Client: This site on a RidA family protein from Flavobacterium sp. mixes acidic side chains with greasy ones. How can a minibinder cover the grease while accommodating the charges?

Target: MSNRKFITTGVNIPKTSAPISQAVVAGNYCHISGQISVDSEGKFIDGTIEEQTELAFNNLLAVLKKTGFSINEIVFIDIAFTNLKDLEFVNPYFDSLFEVARKPARTIYQAAALPAGAKIKVMAIAIKDNI

Starting binder: SDETRGQIRRAGQSTFRFGRKQSKEAAELGEVFQAAVERALELEESEGSEALAREVERFADRVDRGAKRLAARGLGEVAEFFLVMYRRLRRLAS

This is the structural model for those sequences.
Amino acid sequence: MSNRKFITTGVNIPKTSAPISQAVVAGNYCHISGQISVDSEGKFIDGTIEEQTELAFNNLLAVLKKTGFSINEIVFIDIAFTNLKDLEFVNPYFDSLFEVARKPARTIYQAAALPAGAKIKVMAIAIKDNI
Amino acid sequence: SDETRGQIRRAGQSTFRFGRKQSKEAAELGEVFQAAVERALELEESEGSEALAREVERFADRVDRGAKRLAARGLGEVAEFFLVMYRRLRRLAS
Repeated sequence: MSNRKFITTGVNIPKTSAPISQAVVAGNYCHISGQISVDSEGKFIDGTIEEQTELAFNNLLAVLKKTGFSINEIVFIDIAFTNLKDLEFVNPYFDSLFEVARKPARTIYQAAALPAGAKIKVMAIAIKDNI
Repeated sequence: SDETRGQIRRAGQSTFRFGRKQSKEAAELGEVFQAAVERALELEESEGSEALAREVERFADRVDRGAKRLAARGLGEVAEFFLVMYRRLRRLAS
């Protein structure tokens, strides 16, 4: 019996023509698709790394909220950059999101390119505390 | 909520630490930012969530002026960081 939930739409969740779900909940696990700086209609919003980080993380957290998982249940974050020097500005933003004792595992890398020419793309995995 | 208050406090602390690394002007704005966050959280405890939101809104002009000064000194990326962190505070406080 499948207990999977596929999250594709919702208030403040970006529309996408890509062949994906924005999130999949499977048992106590939640996988959130990579998010970039797009508005709710899926239009890419160009800007500085700070502006793109804000919108990409807002999109990630909006999708997470729809899944019923909390930010404190995030266990893994993947952050891709097109320029690793941008980490200097993203780290203090990232630091503000999490309690010191619950900072997620994280991987960081420079990609040759990201969709729509984005400067940053973020994905997350969450695990439910109360199963 | 306790988690939202935690995020607001951490935003202030992270902004303060960031500013200290950048320049004297950024350090000063970071101090002002953190002090405003702490005052807003104190008002929430005594007067409720509407007072928190109002105090965060009242900080807008100081952030905008500080960011403009930073940009005028060639610190545009630093200025953008402060503006982004301020917008996050507004969202958390609403």

Consultant: The starting design approaches it with helices 1 and 4. All structures and outcomes here are computed predictions, and real binding may differ.

Client: What does the binder mutation G6M do in helix 1?

Consultant: It is predicted to be tolerated, without clear gain. Gly6 has no stable contact, whereas methionine reaches the target's Phe98 and Glu99. The binder's Arg10 stops packing there and pairs with target Asp95, so contacts may simply be traded. The starting design stays.

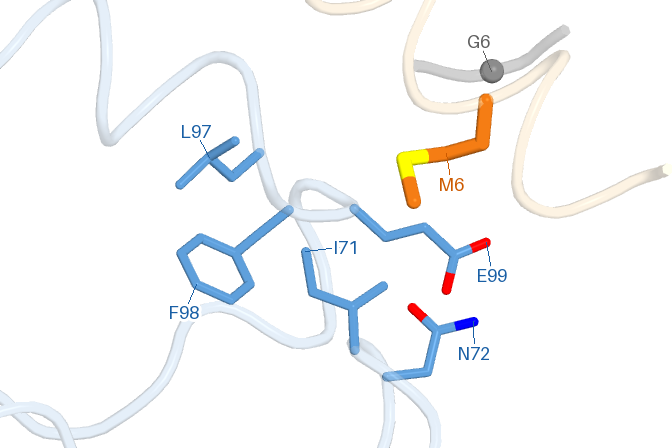
G6M near target Phe98 and Glu99, with the old side chain gray, the new one orange and target residues blue. Here and below, any dashes link polar atoms that lie close in one sampled model; some don't hold up in repeat predictions, and the text doesn't count them.

Client: And R17I, E77D and V84A together?

Consultant: They are predicted to impair binding severely, leaving no reliable placement. Isoleucine cannot keep Arg17's salt bridge to target Asp95, aspartate retains a negative charge near target Glu50, and alanine shrinks Val84, which touches target Glu50, Glu54 and Tyr93. Any could contribute.

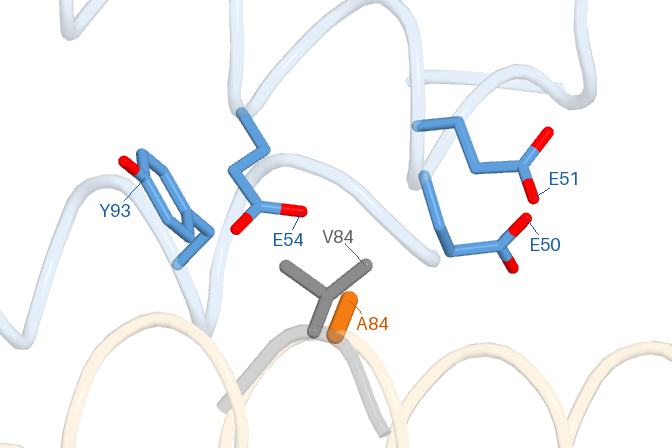
V84A beside target Glu50, Glu54 and Tyr93.

Client: What about A11V, E80W and R87Y?

Consultant: This candidate is predicted to be very damaging, and its position on the target is uncertain. Originally, Ala11 grazes target Ser96, Glu80 lies against Thr48 and Glu50, and Arg87 pairs with Glu54. Losing that salt bridge or adding bulky rings might be responsible.

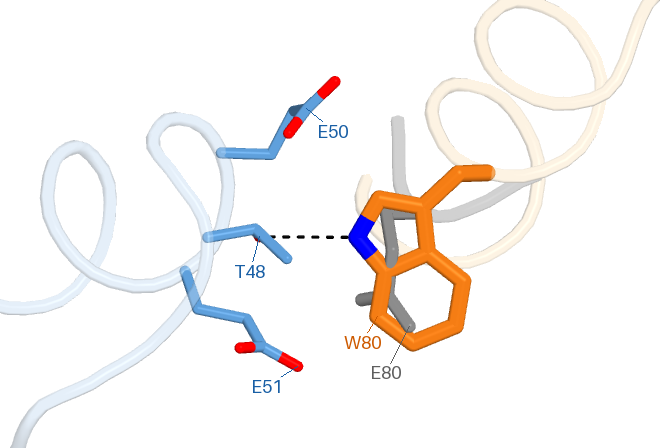
E80W beside target Thr48, Glu50 and Glu51.

Client: How do E3L, E77Y and F81Y fare?

Consultant: Predicted binding suffers badly, with no dependable docking. Beforehand, Glu3 skims the target's Ile71 and Asn72, Glu77 touches its Phe89, and Phe81 rests on its Glu50 and Pro92. The tyrosines may fit poorly, but their effects are not isolated.

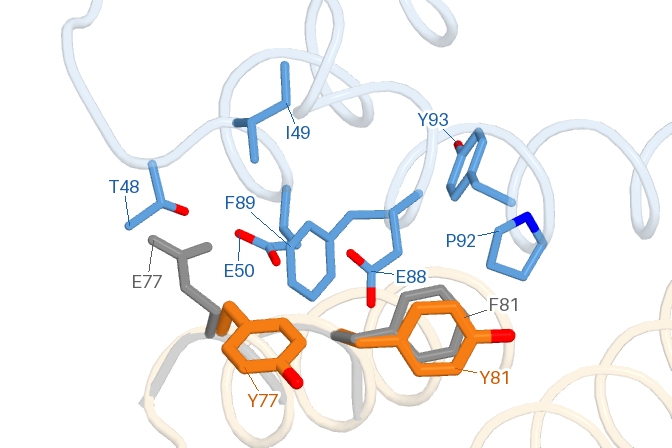
E77Y and F81Y overlaid on the earlier pose, near target Glu50, Phe89 and Pro92.

Client: And Q7N alone?

Consultant: It is predicted to impair binding, and the pose becomes uncertain. Gln7 only brushes target Ile71, Ser96 and Leu97. Asparagine is shorter and less suited to helices, but such light contacts hardly explain the result.

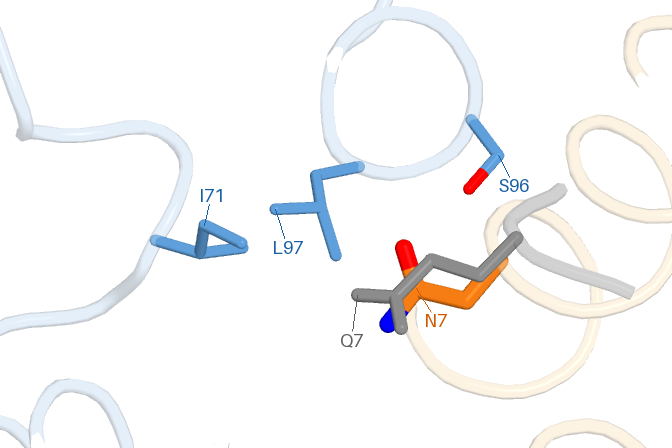
Q7N near target Ile71, Ser96 and Leu97.

Client: What happens with E80I in helix 4?

Consultant: This mutation is predicted to improve binding, giving the best design so far. Glu80 puts a negative charge near target Glu51. Isoleucine keeps the packing on target Thr48 and Glu50 and adds Glu51, probably relieving repulsion. The binder's Ser14 loses its hydrogen bond to Asp95, evidently an affordable cost.

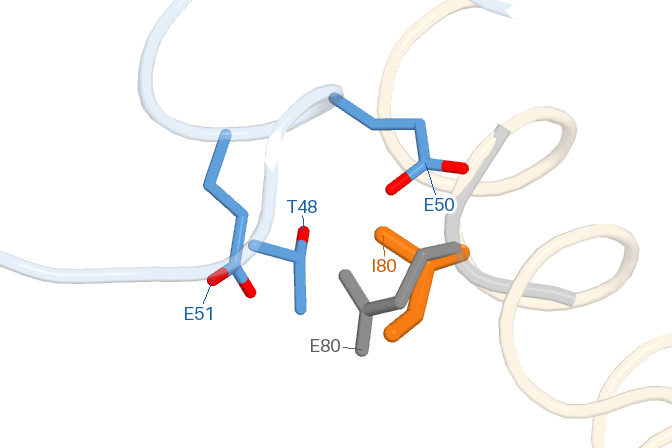
E80I beside target Thr48, Glu50 and Glu51.

Client: With Ile80 in place, what of F18V, E77Y and V84H?

Consultant: Heavy damage is predicted, with no trustworthy pose. Valine removes Phe18's ring from target Phe89 and Pro92, tyrosine adds bulk near target Glu50, and histidine puts a polar ring where Val84 meets target Tyr93. Disrupted packing is plausible.

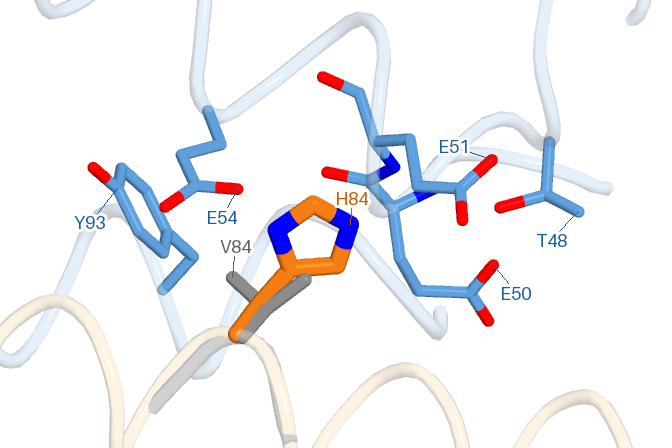
V84H overlaid on the earlier pose, near target Glu50, Glu54 and Tyr93.

Client: And R10T, A11V and E77K?

Consultant: Together they are predicted to be highly advantageous, and all are carried forward. Thr10 keeps Arg10's packing on target Ser96 and Phe98, but loses Glu99 and a backbone hydrogen bond. Val11, like alanine, just grazes Ser96. Lys77 makes no lasting contact, yet removes a negative charge near target Glu50. Meanwhile, binder Phe81 and Val84 settle onto target Phe89 as Phe18 leaves it. Charge relief may help, though no mutation earns individual credit.

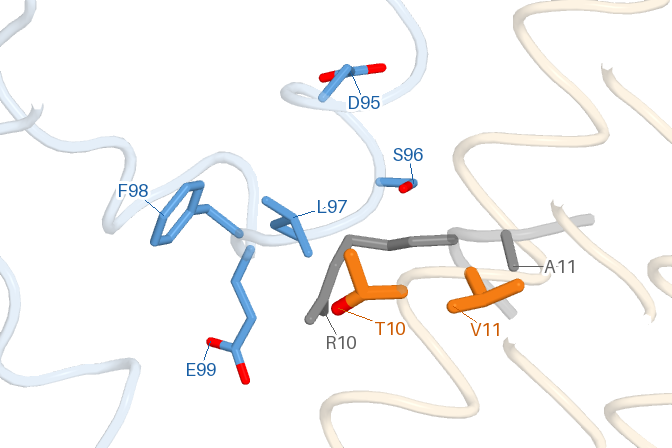
R10T and A11V near target Ser96, Phe98 and Glu99.

Client: What does R91Y do to that design?

Consultant: Predicted binding is essentially unchanged, so Arg91 stays. It now lies against target Asn58, while tyrosine finds no steady partner, suggesting that this contact matters little.

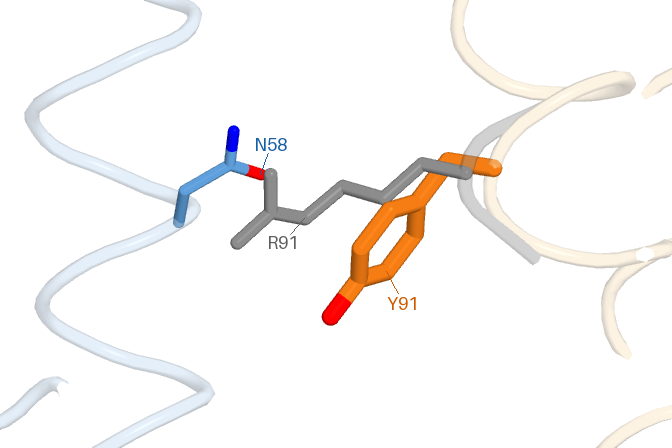
R91Y near target Asn58.

Client: How about F81T?

Consultant: It is predicted to be damaging. Phe81 covers target Phe89 and Pro92, whereas threonine scarcely reaches Glu50 and Pro92. The binder's Val84 and Met85 also lose contact with Phe89 and Tyr93, respectively. New hydrogen bonds from binder Ser14 apparently cannot replace that nonpolar packing.

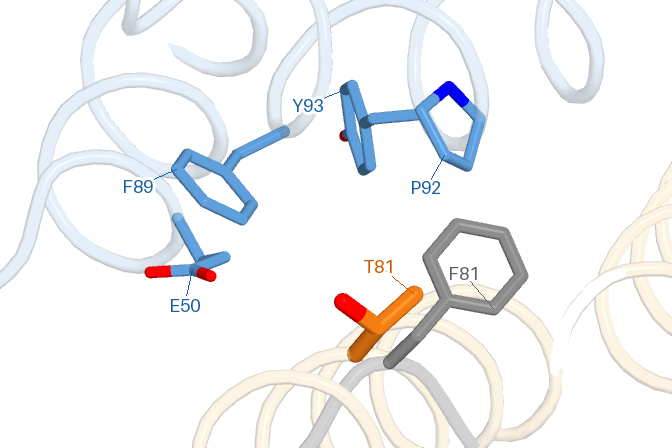
F81T near target Phe89, Pro92 and Tyr93.

Client: And G6M on the best design so far?

Consultant: The mutation is predicted to be neutral and is not kept. Methionine packs against target Glu99, which glycine only brushes, but that extra contact seems to offer little.

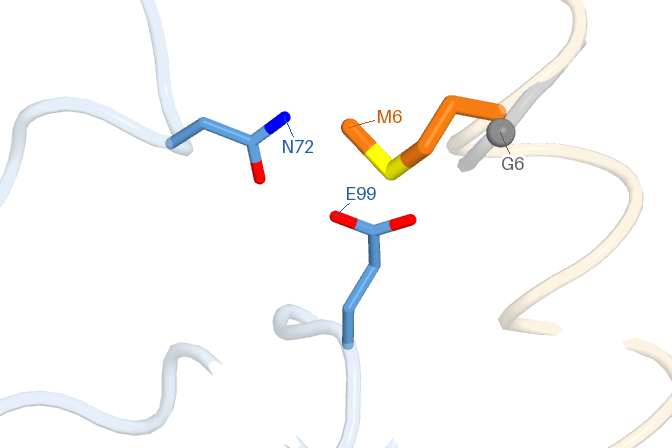
G6M near target Asn72 and Glu99.

Client: What about G6A, V11A and V84S?

Consultant: The combination is predicted to impair binding greatly. Positions 6 and 11 keep their faint contacts. Ser84 still touches target Phe89 and gains a hydrogen bond to Glu54, but loses valine's packing on Tyr93. Binder Arg88 also loses a hydrogen bond to target Ser96. I suspect the polar serine, though it is not isolated.

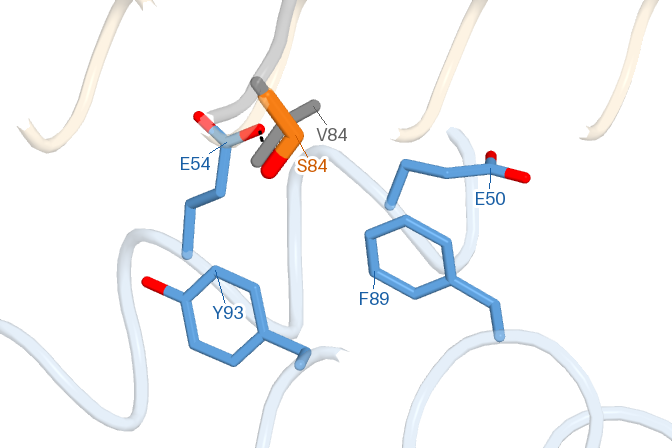
V84S near target Glu54, Phe89 and Tyr93.

Client: What does S14A bring?

Consultant: It is predicted to be advantageous and joins the best design so far. Both serine and alanine pack on target Asp95 and Ser96, so the contacts don't explain the gain. Alanine may stabilize the helix or avoid burying an unpaired hydroxyl.

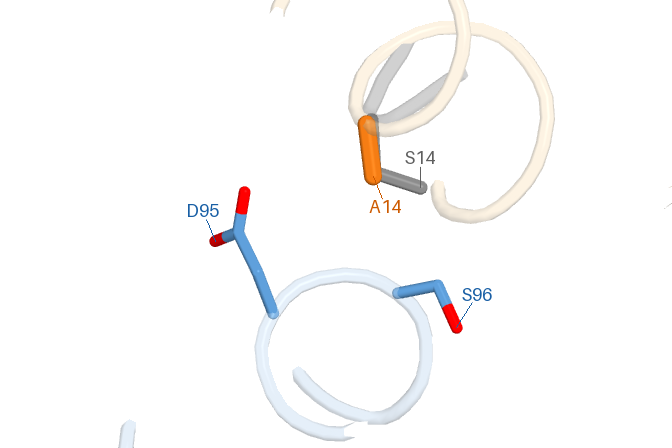
S14A beside target Asp95 and Ser96.

Client: And E3R, Q7E and F81D?

Consultant: These are predicted to be severely damaging, with no convincing placement. By now Glu3 hydrogen-bonds to the backbone of target Ile71, and Gln7 packs on that residue. Both change charge, while aspartate replaces Phe81's ring on target Phe89 and Pro92, probably a poor setting for an acid.

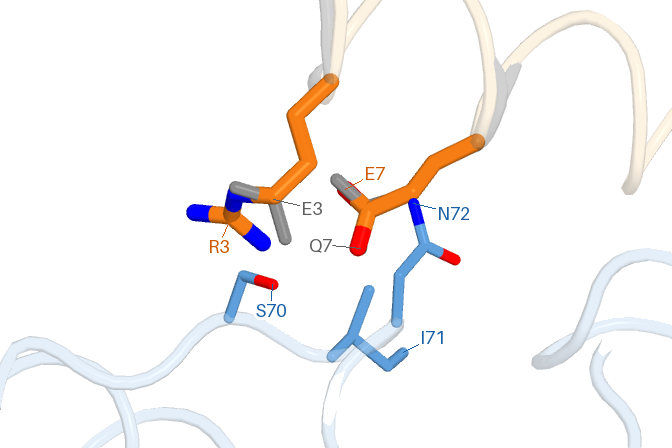
E3R and Q7E overlaid on the earlier pose, near target Ser70, Ile71 and Asn72.

Client: How does R88W fare?

Consultant: Alone, it is predicted to impair binding sharply, leaving the pose unresolved. Arg88 lies along target Tyr93 and Leu97 and hydrogen-bonds to Ser96 through both backbone and side chain. A rigid ring probably cannot reproduce that combination of reach and hydrogen bonding.

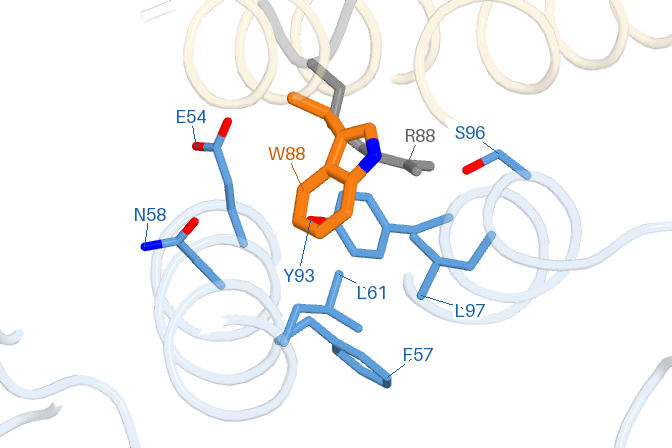
R88W near target Tyr93, Ser96 and Leu97.

Client: And A14L, R17P and R88Y?

Consultant: A large loss in binding is predicted, with no reliable pose. Leucine may crowd target Asp95 and Ser96, where Ala14 fits. Proline removes Arg17's salt bridge and likely distorts the helix, while tyrosine replaces Arg88's hydrogen-bonding group. Their shares cannot be separated.

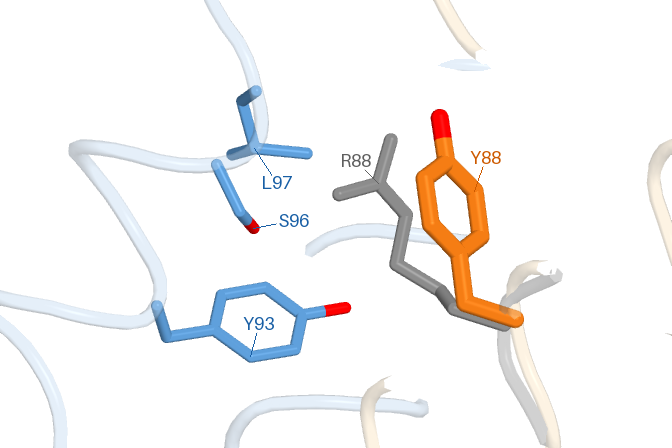
R88Y overlaid on the earlier pose, near target Tyr93, Ser96 and Leu97.

Client: Which design is best overall?

Consultant: The one carrying R10T, A11V, S14A, E77K and E80I. It is predicted to bind far better than the start, with a confidently modelled interface.

Final binder: SDETRGQIRTVGQATFRFGRKQSKEAAELGEVFQAAVERALELEESEGSEALAREVERFADRVDRGAKRLAARGLGKVAIFFLVMYRRLRRLAS

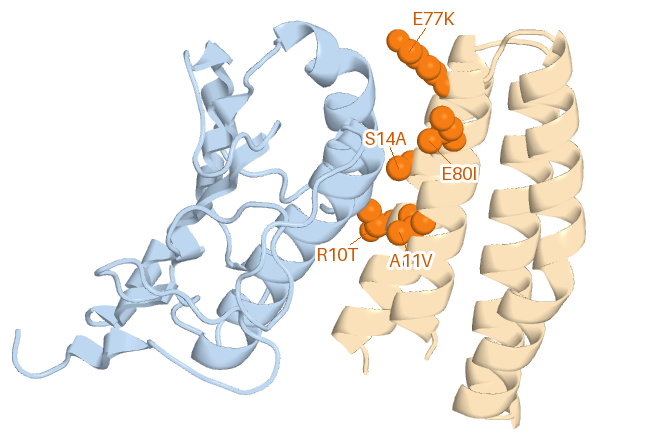
The final complex, with the target pale blue, the binder pale orange and side chains that differ from the start as orange spheres.

Client: So what does this target want?

Consultant: The predictions favor a nonpolar core, with the binder's Phe18, Phe81, Val84 and Met85 covering the target's Phe89, Pro92 and Tyr93. Single mutations support a large nonpolar side chain at 81, arginine at 88 beside target Ser96, alanine at 14, glutamine at 7 and isoleucine at 80. Binder Arg17 and Arg87 pair with target Asp95 and Glu54, although neither is changed alone, while positions 6 and 91 appear more forgiving.

The predictions argue against acids facing the target's Glu50 and Glu51, certainly by inference only and more clearly at binder position 80 than 77. They also discourage aromatic rings at 88 and trading core packing for extra hydrogen bonds.